The target was a class IV adenylate cyclase from a Spirochaetota bacterium.

Target sequence: MLEVEIKSRCSDLDGVKKTIVESGGTFISTEVEEDWYFNHPGRDFGKTDEALRIRKVNDMVFCTYKGPKLGGKTKTRFEKEVQIHDAVAMQEILQKLGFILYGTVQKKRDVYLLNEVTICCDDVKGLGTFVELEMISNNKEEAEKRLFALAEKLGLSDFITTSYLEMVKGE

Starting nanobody, numbered sequentially along the chain: DVQLQESGGGLVQAGGSLRLSCAASGSFYRFYVVGWWRQAPGKEREFVARILRNGAKDLADSVKGRFTISIDSAENTLALQMNRLKPEDTAVYYCFALRRGEYWGQGTQVTVSS

Backbone model:
């Protein structure tokens, strides 16, 4: 099972949301997310293709590690996520271990489900508005075709592969 | 890499009770939706109960007042308490979670005898 994702810039989130609902999509939640990304001077996660993040989402906190992409054709990664209760204490632990706060991303995310596709309509502080389409599939190429076809129906055409963290850092 | 494992199914007489549990790797609060669906022989899989990440709960009309859904944060389990069971509740019950797509457990059999 592969997690497949595409992302597009979008200047008209309200129009996209309307089209999702008209197409039979279901609104799931609105989430306020604040992500703290950490790097380590001795490993340089930008070069190793790793990520370490504390995510505050509404009143919940998660710590997540993502390893390098495992294959050239897929975005599959080792990933571990644990819920924690104290973001500041975890940041202090990481800093004592030599990690540094590298960047932050703040967003408001509206989540929809349409068929097997999760659609996230994001308003990202300082970066603008985006739509992410995500699904799980046994066939990456078929899933990509489905996601791009749905994105076209939503009027999306400005696709990007840059992460929000990379955009914040000017990468 | 999300794994869902159901337990608590079995044989029970009509009017009885069962409690289903679902374990997941990591916190259930990381999912947008968690819940239970069921499939009786020869029928399509049907919705039973769900919890949204904001805490809102929905139950199918056929089980309202008899079934209760909850997350036990201490044990990190999703539970379905089933009371006043009827033969019509006989089905395979599946744990369900949604985040980047749909995740399903392997199912646990519930059989309600008359």
């Amino acid at each position: 099972m592969l997690e497949v994702e595409i992302k597009s810039r979008c200047s008209d989130l309200d129009g996209v949301k309307k089209t999702i609902v008209e197409s039979g999509g279901t609104f799931i939640s609105t989430e306020v997310e604040e992500d703290w990304y950490f790097n380590h001077p001795g490993r340089d996660f930008g070069k190793t293709d790793e990520a370490l993040r504390i995510r505050k989402v509404n009143d919940m906190v998660f710590c997540t590690y993502k390893g390098p992409k495992l294959g050239g054709k897929t975005k599959t990664r080792f990933e571990k996520e644990v819920q924690i209760h104290d973001a500041v204490a975890m940041q202090e632990i990481l800093q004592k271990l030599g990690f540094i706060l590298y960047g932050t991303v703040q967003k408001k995310r509206d989540v929809y489900l349409l068929n097997e596709v999760t659609i996230c309509c994001d308003d990202v502080k300082g970066l603008g508005t985006f739509v992410e389409l995500e699904m799980i599939s046994n066939n990456k190429e078929e899933a990509e075709k489905r996601l791009f076809a749905l994105a076209e129906k939503l009027g999306l055409s400005d696709f990007i592969t840059t992460s929000y963290l990379e955009m914040v850092k000017g990468e | 890499d999300v794994q869902l494992q159901e337990s608590g199914g079995g044989l029970v007489q009509a009017g009885g009770s069962l409690r289903l549990s679902c374990a997941a790797s990591g916190s259930f609060y990381r999912f947008y939706v968690v819940g239970w669906w069921r499939q009786a022989p020869g029928k399509e899989r049907e919705f039973v109960a769900r919890i949204l990440r904001n805490g809102a709960k929905d139950l199918a009309d056929s089980v309202k007042g008899r079934f209760t859904i909850s997350i036990d944060s201490a044990e990190n389990t999703l539970a379905l308490q089933m009371n006043r069971l009827k033969p019509e509740d006989t089905a395979v019950y599946y744990c369900f979670a949604l985040r980047r797509g749909e995740y399903w457990g392997q199912g646990t059999q519930v059989t309600v005898s008359s």

All structures and binding effects here came from computation, not from measurement.

The first variant put isoleucine in place of Arg30 and glutamate in place of Tyr32, both in the binder's CDR1. It ranked far lower than the start, with no reliable pose. Arg30 had only grazed the target, whereas Tyr32 had rested against target Glu31, Val111 and Thr118. An acid beside Glu31 was a plausible problem, though neither edit was tested alone.

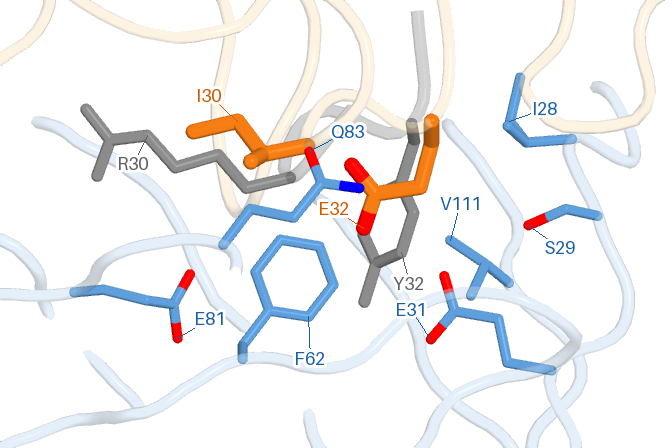
Glutamate in place of Tyr32 and isoleucine in place of Arg30 near target Glu31, Phe62 and Val111, with old side chains gray, new ones orange and target residues blue. Here and below, any dashes link polar atoms that lie close in one sampled model; the discussion ignores those that don't recur across predictions.

Tyrosine in place of Arg100, in CDR3, was expected to hurt. The arginine had formed salt bridges with target Glu3, Glu5 and Glu134, despite the nearby positive charge of Lys66. The variant could not be placed confidently, and a bulky neutral ring may have suited this acidic patch poorly.

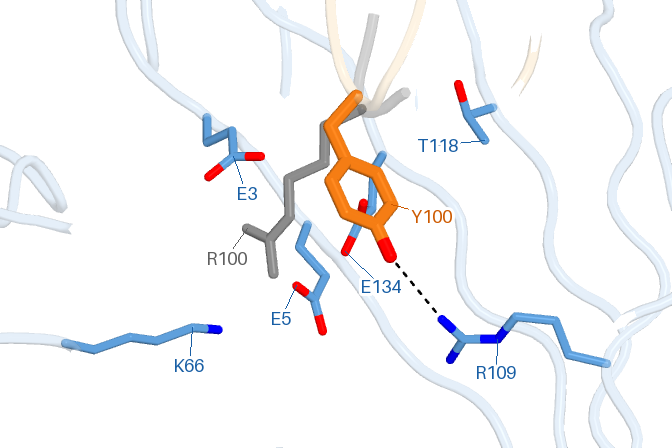
Tyrosine in place of Arg100, with target Glu3, Glu5, Lys66 and Glu134.

With phenylalanine in place of Tyr29 and histidine in place of Tyr32, the design ranked lower. Tyr29 had lain against target Met60, Phe62 and Gln83. Both CDR1 positions stayed aromatic, so rings alone were apparently not enough, but the pose was too uncertain to say more.

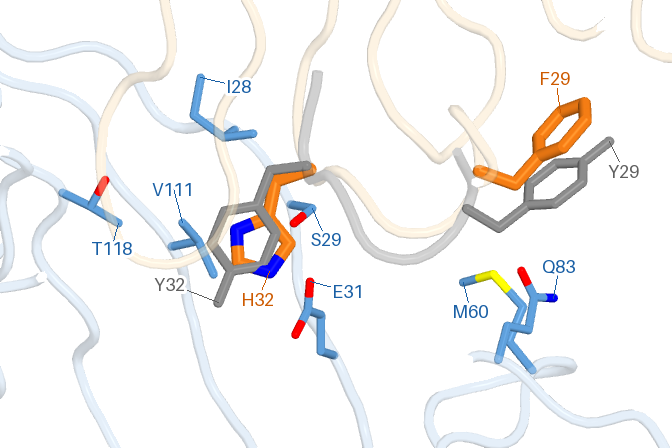
Histidine in place of Tyr32 and phenylalanine in place of Tyr29, near target Glu31, Met60 and Val111.

Serine in place of Tyr32 together with phenylalanine in place of Arg100 ranked far lower. No dependable pose emerged. Serine probably left a gap over target Val111, while phenylalanine offered the target's glutamates neither a charge nor a side-chain hydrogen bond.

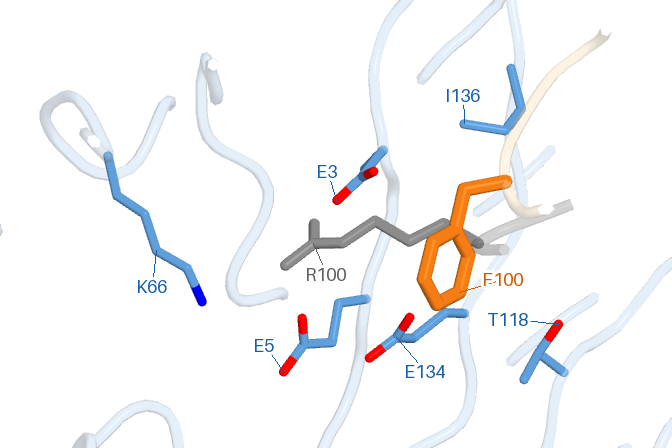
Phenylalanine in place of Arg100, with target Glu3, Glu5 and Glu134.

Histidine in place of Ser27 and lysine in place of Arg30 were jointly expected to hurt. Ser27, in CDR1, had hydrogen-bonded to target Gln83, and Arg30 had brushed target Phe62 and Glu81. That bond may have been disturbed, but without a trustworthy pose the cause stayed open.

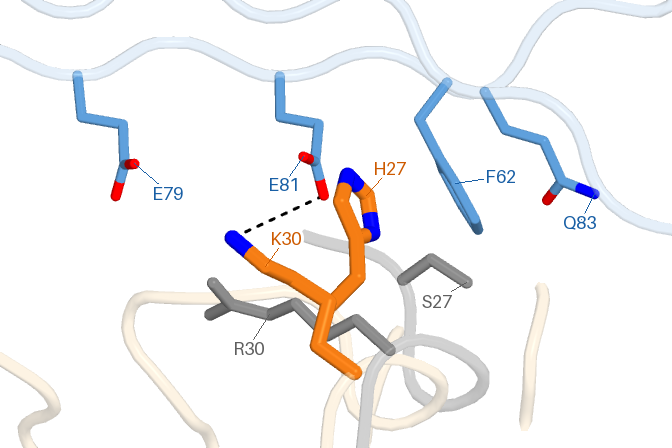
Lysine in place of Arg30 and histidine in place of Ser27, near target Phe62, Glu81 and Gln83.

Asparagine in place of Arg99, in CDR3, ranked lower. The arginine had sat near the like charge of the target's Arg53, but had also made a salt bridge to target Glu81. Although the new pose was uncertain, the result suggested that the bridge was worth more than relief from the repulsion.

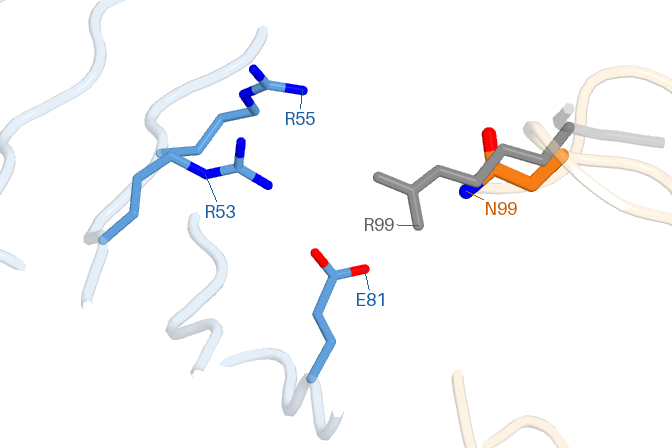
Asparagine in place of Arg99, with target Arg53, Arg55 and Glu81.

Leucine in place of both Tyr29 and Tyr32 left the ranking about level, so the start remained the best design so far. Leu29 scarcely reached target Met60, while Leu32 settled against target Ile28 and Val111. The binder shifted, gaining a backbone hydrogen bond from its Asn54 to target Ile28 and losing packing elsewhere, including that of its Tyr103 on target Ile136. The gains and losses may have cancelled.

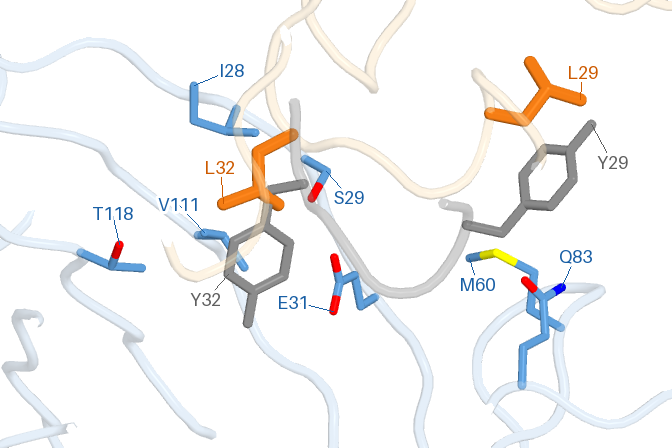
Leucine in place of Tyr32 and Tyr29, near target Ile28, Met60 and Val111.

Proline in place of Tyr32 was expected to hurt badly. It removed the ring that had covered target Glu31, Val111 and Thr118, and no reliable pose remained. Proline also restricts the backbone, so it may have distorted CDR1.

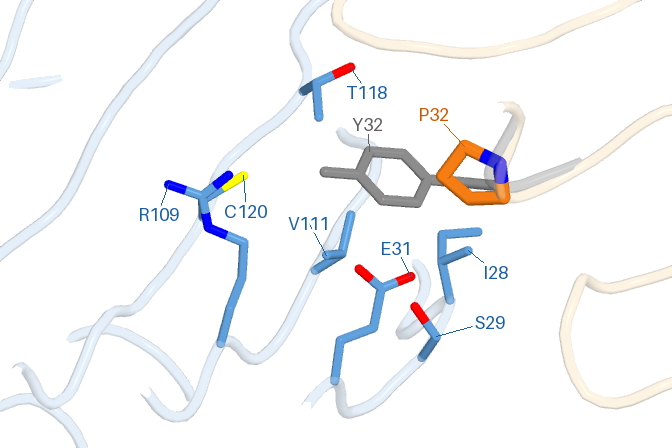
Proline in place of Tyr32, laid onto the earlier design's pose, with target Glu31, Val111 and Thr118.

Valine in place of Leu52, in CDR2, ranked higher and was carried forward. Leucine had only skimmed target Ile28, whereas valine packed against neighboring Ser29. The binder's Glu102 also gained contact with target Glu116. The shorter, branched side chain perhaps let the binder sit more snugly on this strand.

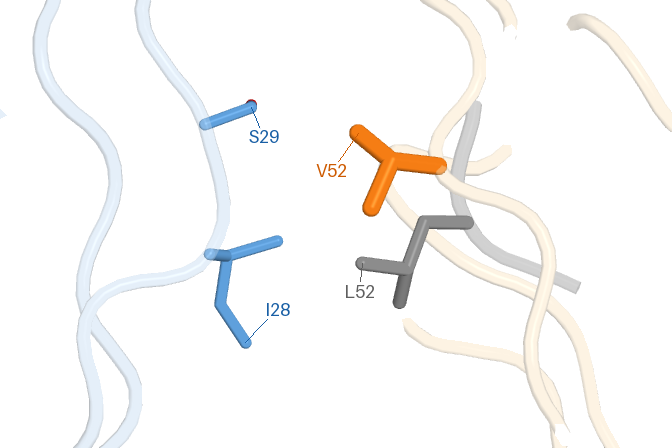
Valine in place of Leu52, with target Ile28 and Ser29.

On that background, threonine in place of Lys57 plus tyrosine in place of Arg100 ranked far lower. Lys57, in CDR2, had made no lasting target contact, while Arg100 had bridged to target Glu3, Glu79 and Glu134. The pose was unresolved. Tyrosine had already hurt alone and was the likelier cause, though threonine may have added to the loss.

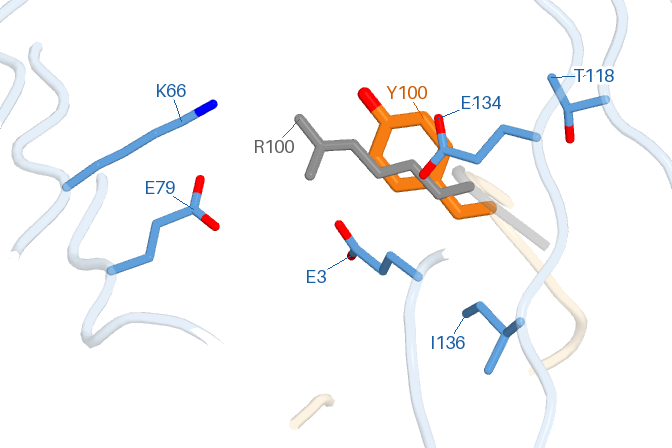
Tyrosine in place of Arg100, with target Glu3, Glu79 and Glu134.

Arginine in place of Tyr29 and phenylalanine in place of Leu98 made little difference and were not kept. Position 29 traded packing on target Met60 and Gln83 for a salt bridge to Asp59. In CDR3, Phe98 held on to target Leu113 but lost Ile28. The pose shifted and broke the hydrogen bonds from Ser27 to target Gln83 and from Tyr32 to target Arg109, possibly offsetting the new bridge.

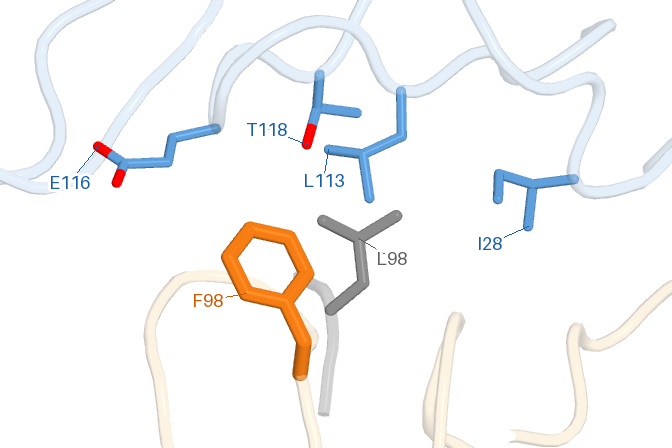
Phenylalanine in place of Leu98, with target Ile28 and Leu113.

Alanine in place of Val33 with isoleucine in place of Glu102 was expected to help, and this became the best design so far. Ala33, in CDR1, gave up most of its contact with target Ile28. In CDR3, Ile102 kept touching target Glu116 and also reached Leu113, which the binder's Leu98 no longer touched. Tyr32 gained packing on target Cys120, and Gly101 a backbone hydrogen bond to target Thr118. Removing an acid beside Glu116 while covering a hydrophobic residue was a plausible explanation, but neither edit was isolated.

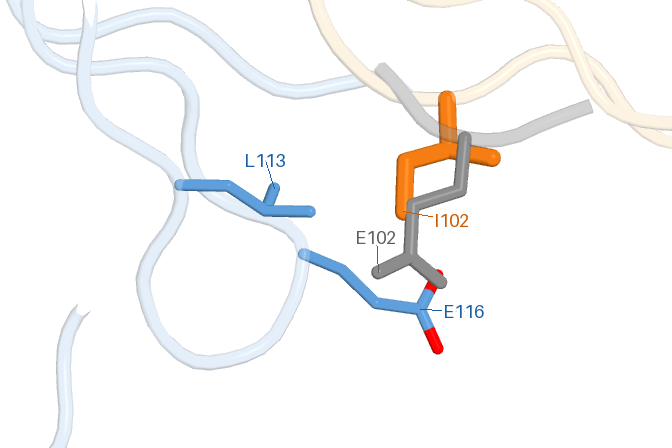
Isoleucine in place of Glu102, with target Leu113 and Glu116.

A variant with serine in place of Tyr32 and leucine in place of Gly101 ranked far lower and had no convincing pose. Tyr32 had been packing against target Glu31, Arg109, Val111 and Cys120 and hydrogen-bonding to Arg109, a reach that serine could hardly match. Leucine may also have crowded the spot where the Gly101 backbone met target Thr118.

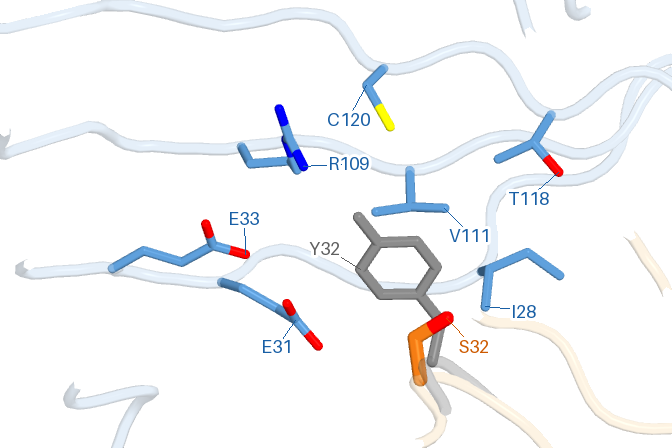
Serine in place of Tyr32, laid onto the earlier design's pose, with target Glu31, Arg109, Val111 and Cys120.

Arginine in place of Leu98 and isoleucine in place of Gly101 were expected to hurt greatly. The binder adopted a different pose, with Arg98 leaving target Ile28 to bond with Thr118 and form a salt bridge with Glu134. Position 101 lost its backbone bond to target Thr118 and leaned on Glu79 instead. These new contacts apparently did not make up for the old arrangement.

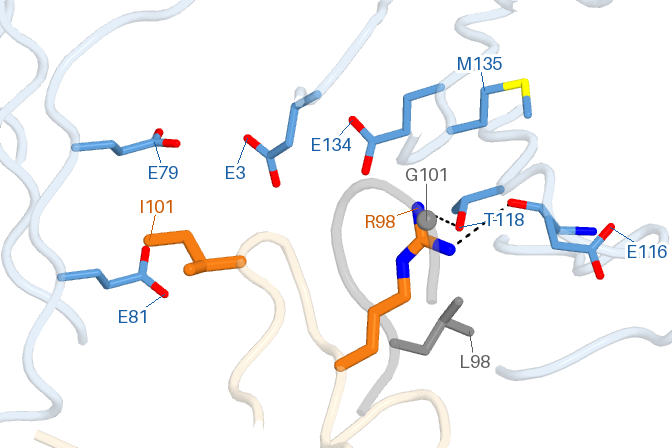
Arginine in place of Leu98 and isoleucine in place of Gly101, near target Glu79, Thr118 and Glu134.

With phenylalanine in place of Leu98 and methionine in place of Ile102, the design ranked lower. Phe98 spread beyond target Ile28 onto Val111, Leu113 and Thr118, while Met102 kept target Leu113 but lost Glu116. With packing broader overall, the contacts did not readily explain the drop.

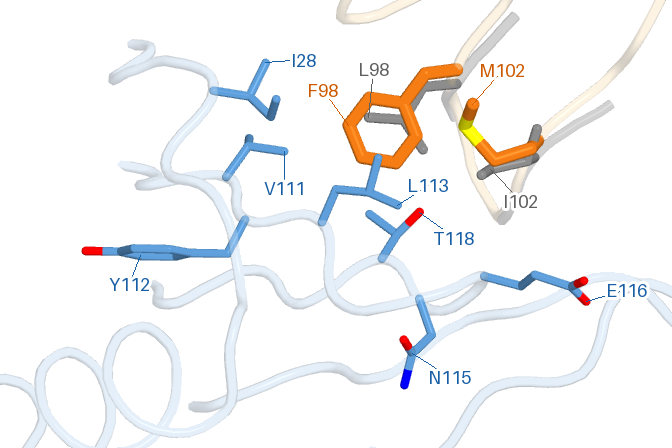
Phenylalanine in place of Leu98 and methionine in place of Ile102, near target Ile28, Leu113 and Glu116.

Glutamine in place of Ser27 plus leucine in place of Ile102 ranked about the same and was set aside. Gln27 still hydrogen-bonded to target Gln83, now at its backbone, and Leu102 covered target Leu113 and Glu116 as isoleucine had. Both seemed to preserve the old roles, although Tyr32 lost touch with target Cys120.

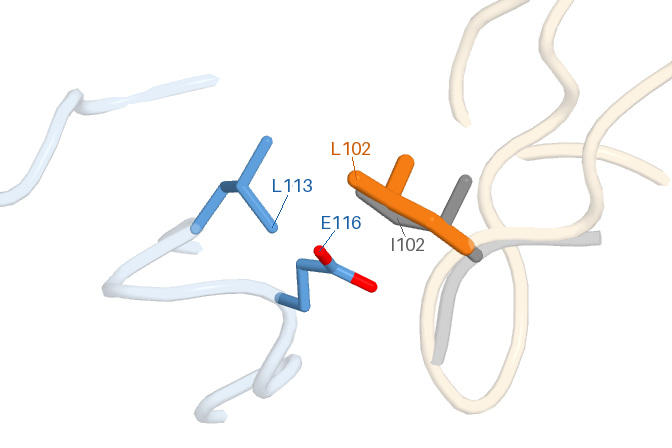
Leucine in place of Ile102, with target Leu113 and Glu116.

Glutamate in place of Ala56 and histidine in place of Arg100 ranked higher, and both were kept. Position 56, in CDR2, had no stable target contact before or after. His100 gave up the salt bridges but stayed packed against target Glu3 and Glu134, hydrogen-bonded to Glu134, and regained a backbone pairing with target Met135 seen in earlier designs. Leu98 also returned to target Leu113. A compact polar ring may have fitted where tyrosine and phenylalanine had not, though the background had changed and Glu56 could have contributed.

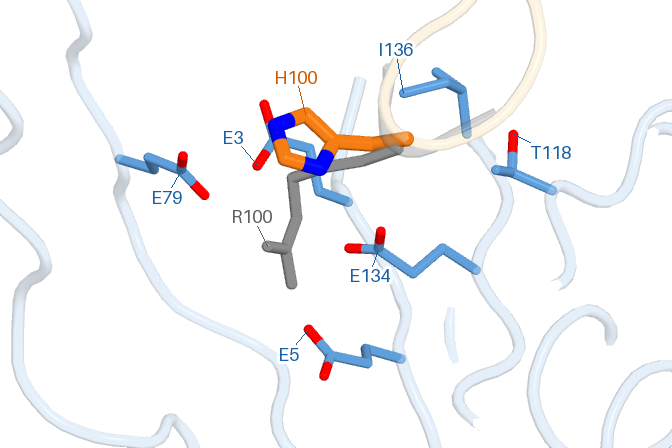
Histidine in place of Arg100, with target Glu3, Glu5 and Glu134.

That variant was the best overall. Carrying Ala33, Val52, Glu56, His100 and Ile102, it ranked far higher than the start and had a confidently predicted interface.

Final sequence: DVQLQESGGGLVQAGGSLRLSCAASGSFYRFYAVGWWRQAPGKEREFVARIVRNGEKDLADSVKGRFTISIDSAENTLALQMNRLKPEDTAVYYCFALRHGIYWGQGTQVTVSS

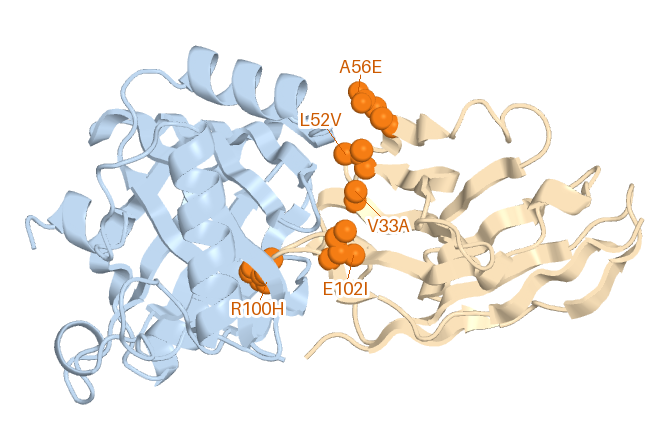
The whole final complex, with the target pale blue, the binder pale orange and side chains that differ from the start as orange spheres.

Overall, the predictions favored a binder that gripped the target's strands mainly through CDR1 and CDR3. In CDR1 they favored tyrosine at 32, covering target Val111 and Cys120 and bonding to Arg109, and a hydrogen-bonding residue at 27 for target Gln83. Leucine at 32, and leucine or arginine at 29, only broke even in paired edits. In CDR2, valine was preferred to leucine at 52, beside the binder's Arg53 and its salt bridge to target Glu31.

In CDR3, the favored combination was leucine at 98 and a branched hydrophobic residue at 102 around target Leu113, arginine at 99 for target Glu81, and glycine at 101 against target Thr118. Position 100 did best with histidine or arginine facing the target's acidic patch. The predictions argued against proline at 32, asparagine at 99 and tyrosine at 100. From paired edits only, they also disfavored serine, glutamate or histidine at 32, phenylalanine at 100 and bulky side chains at 101.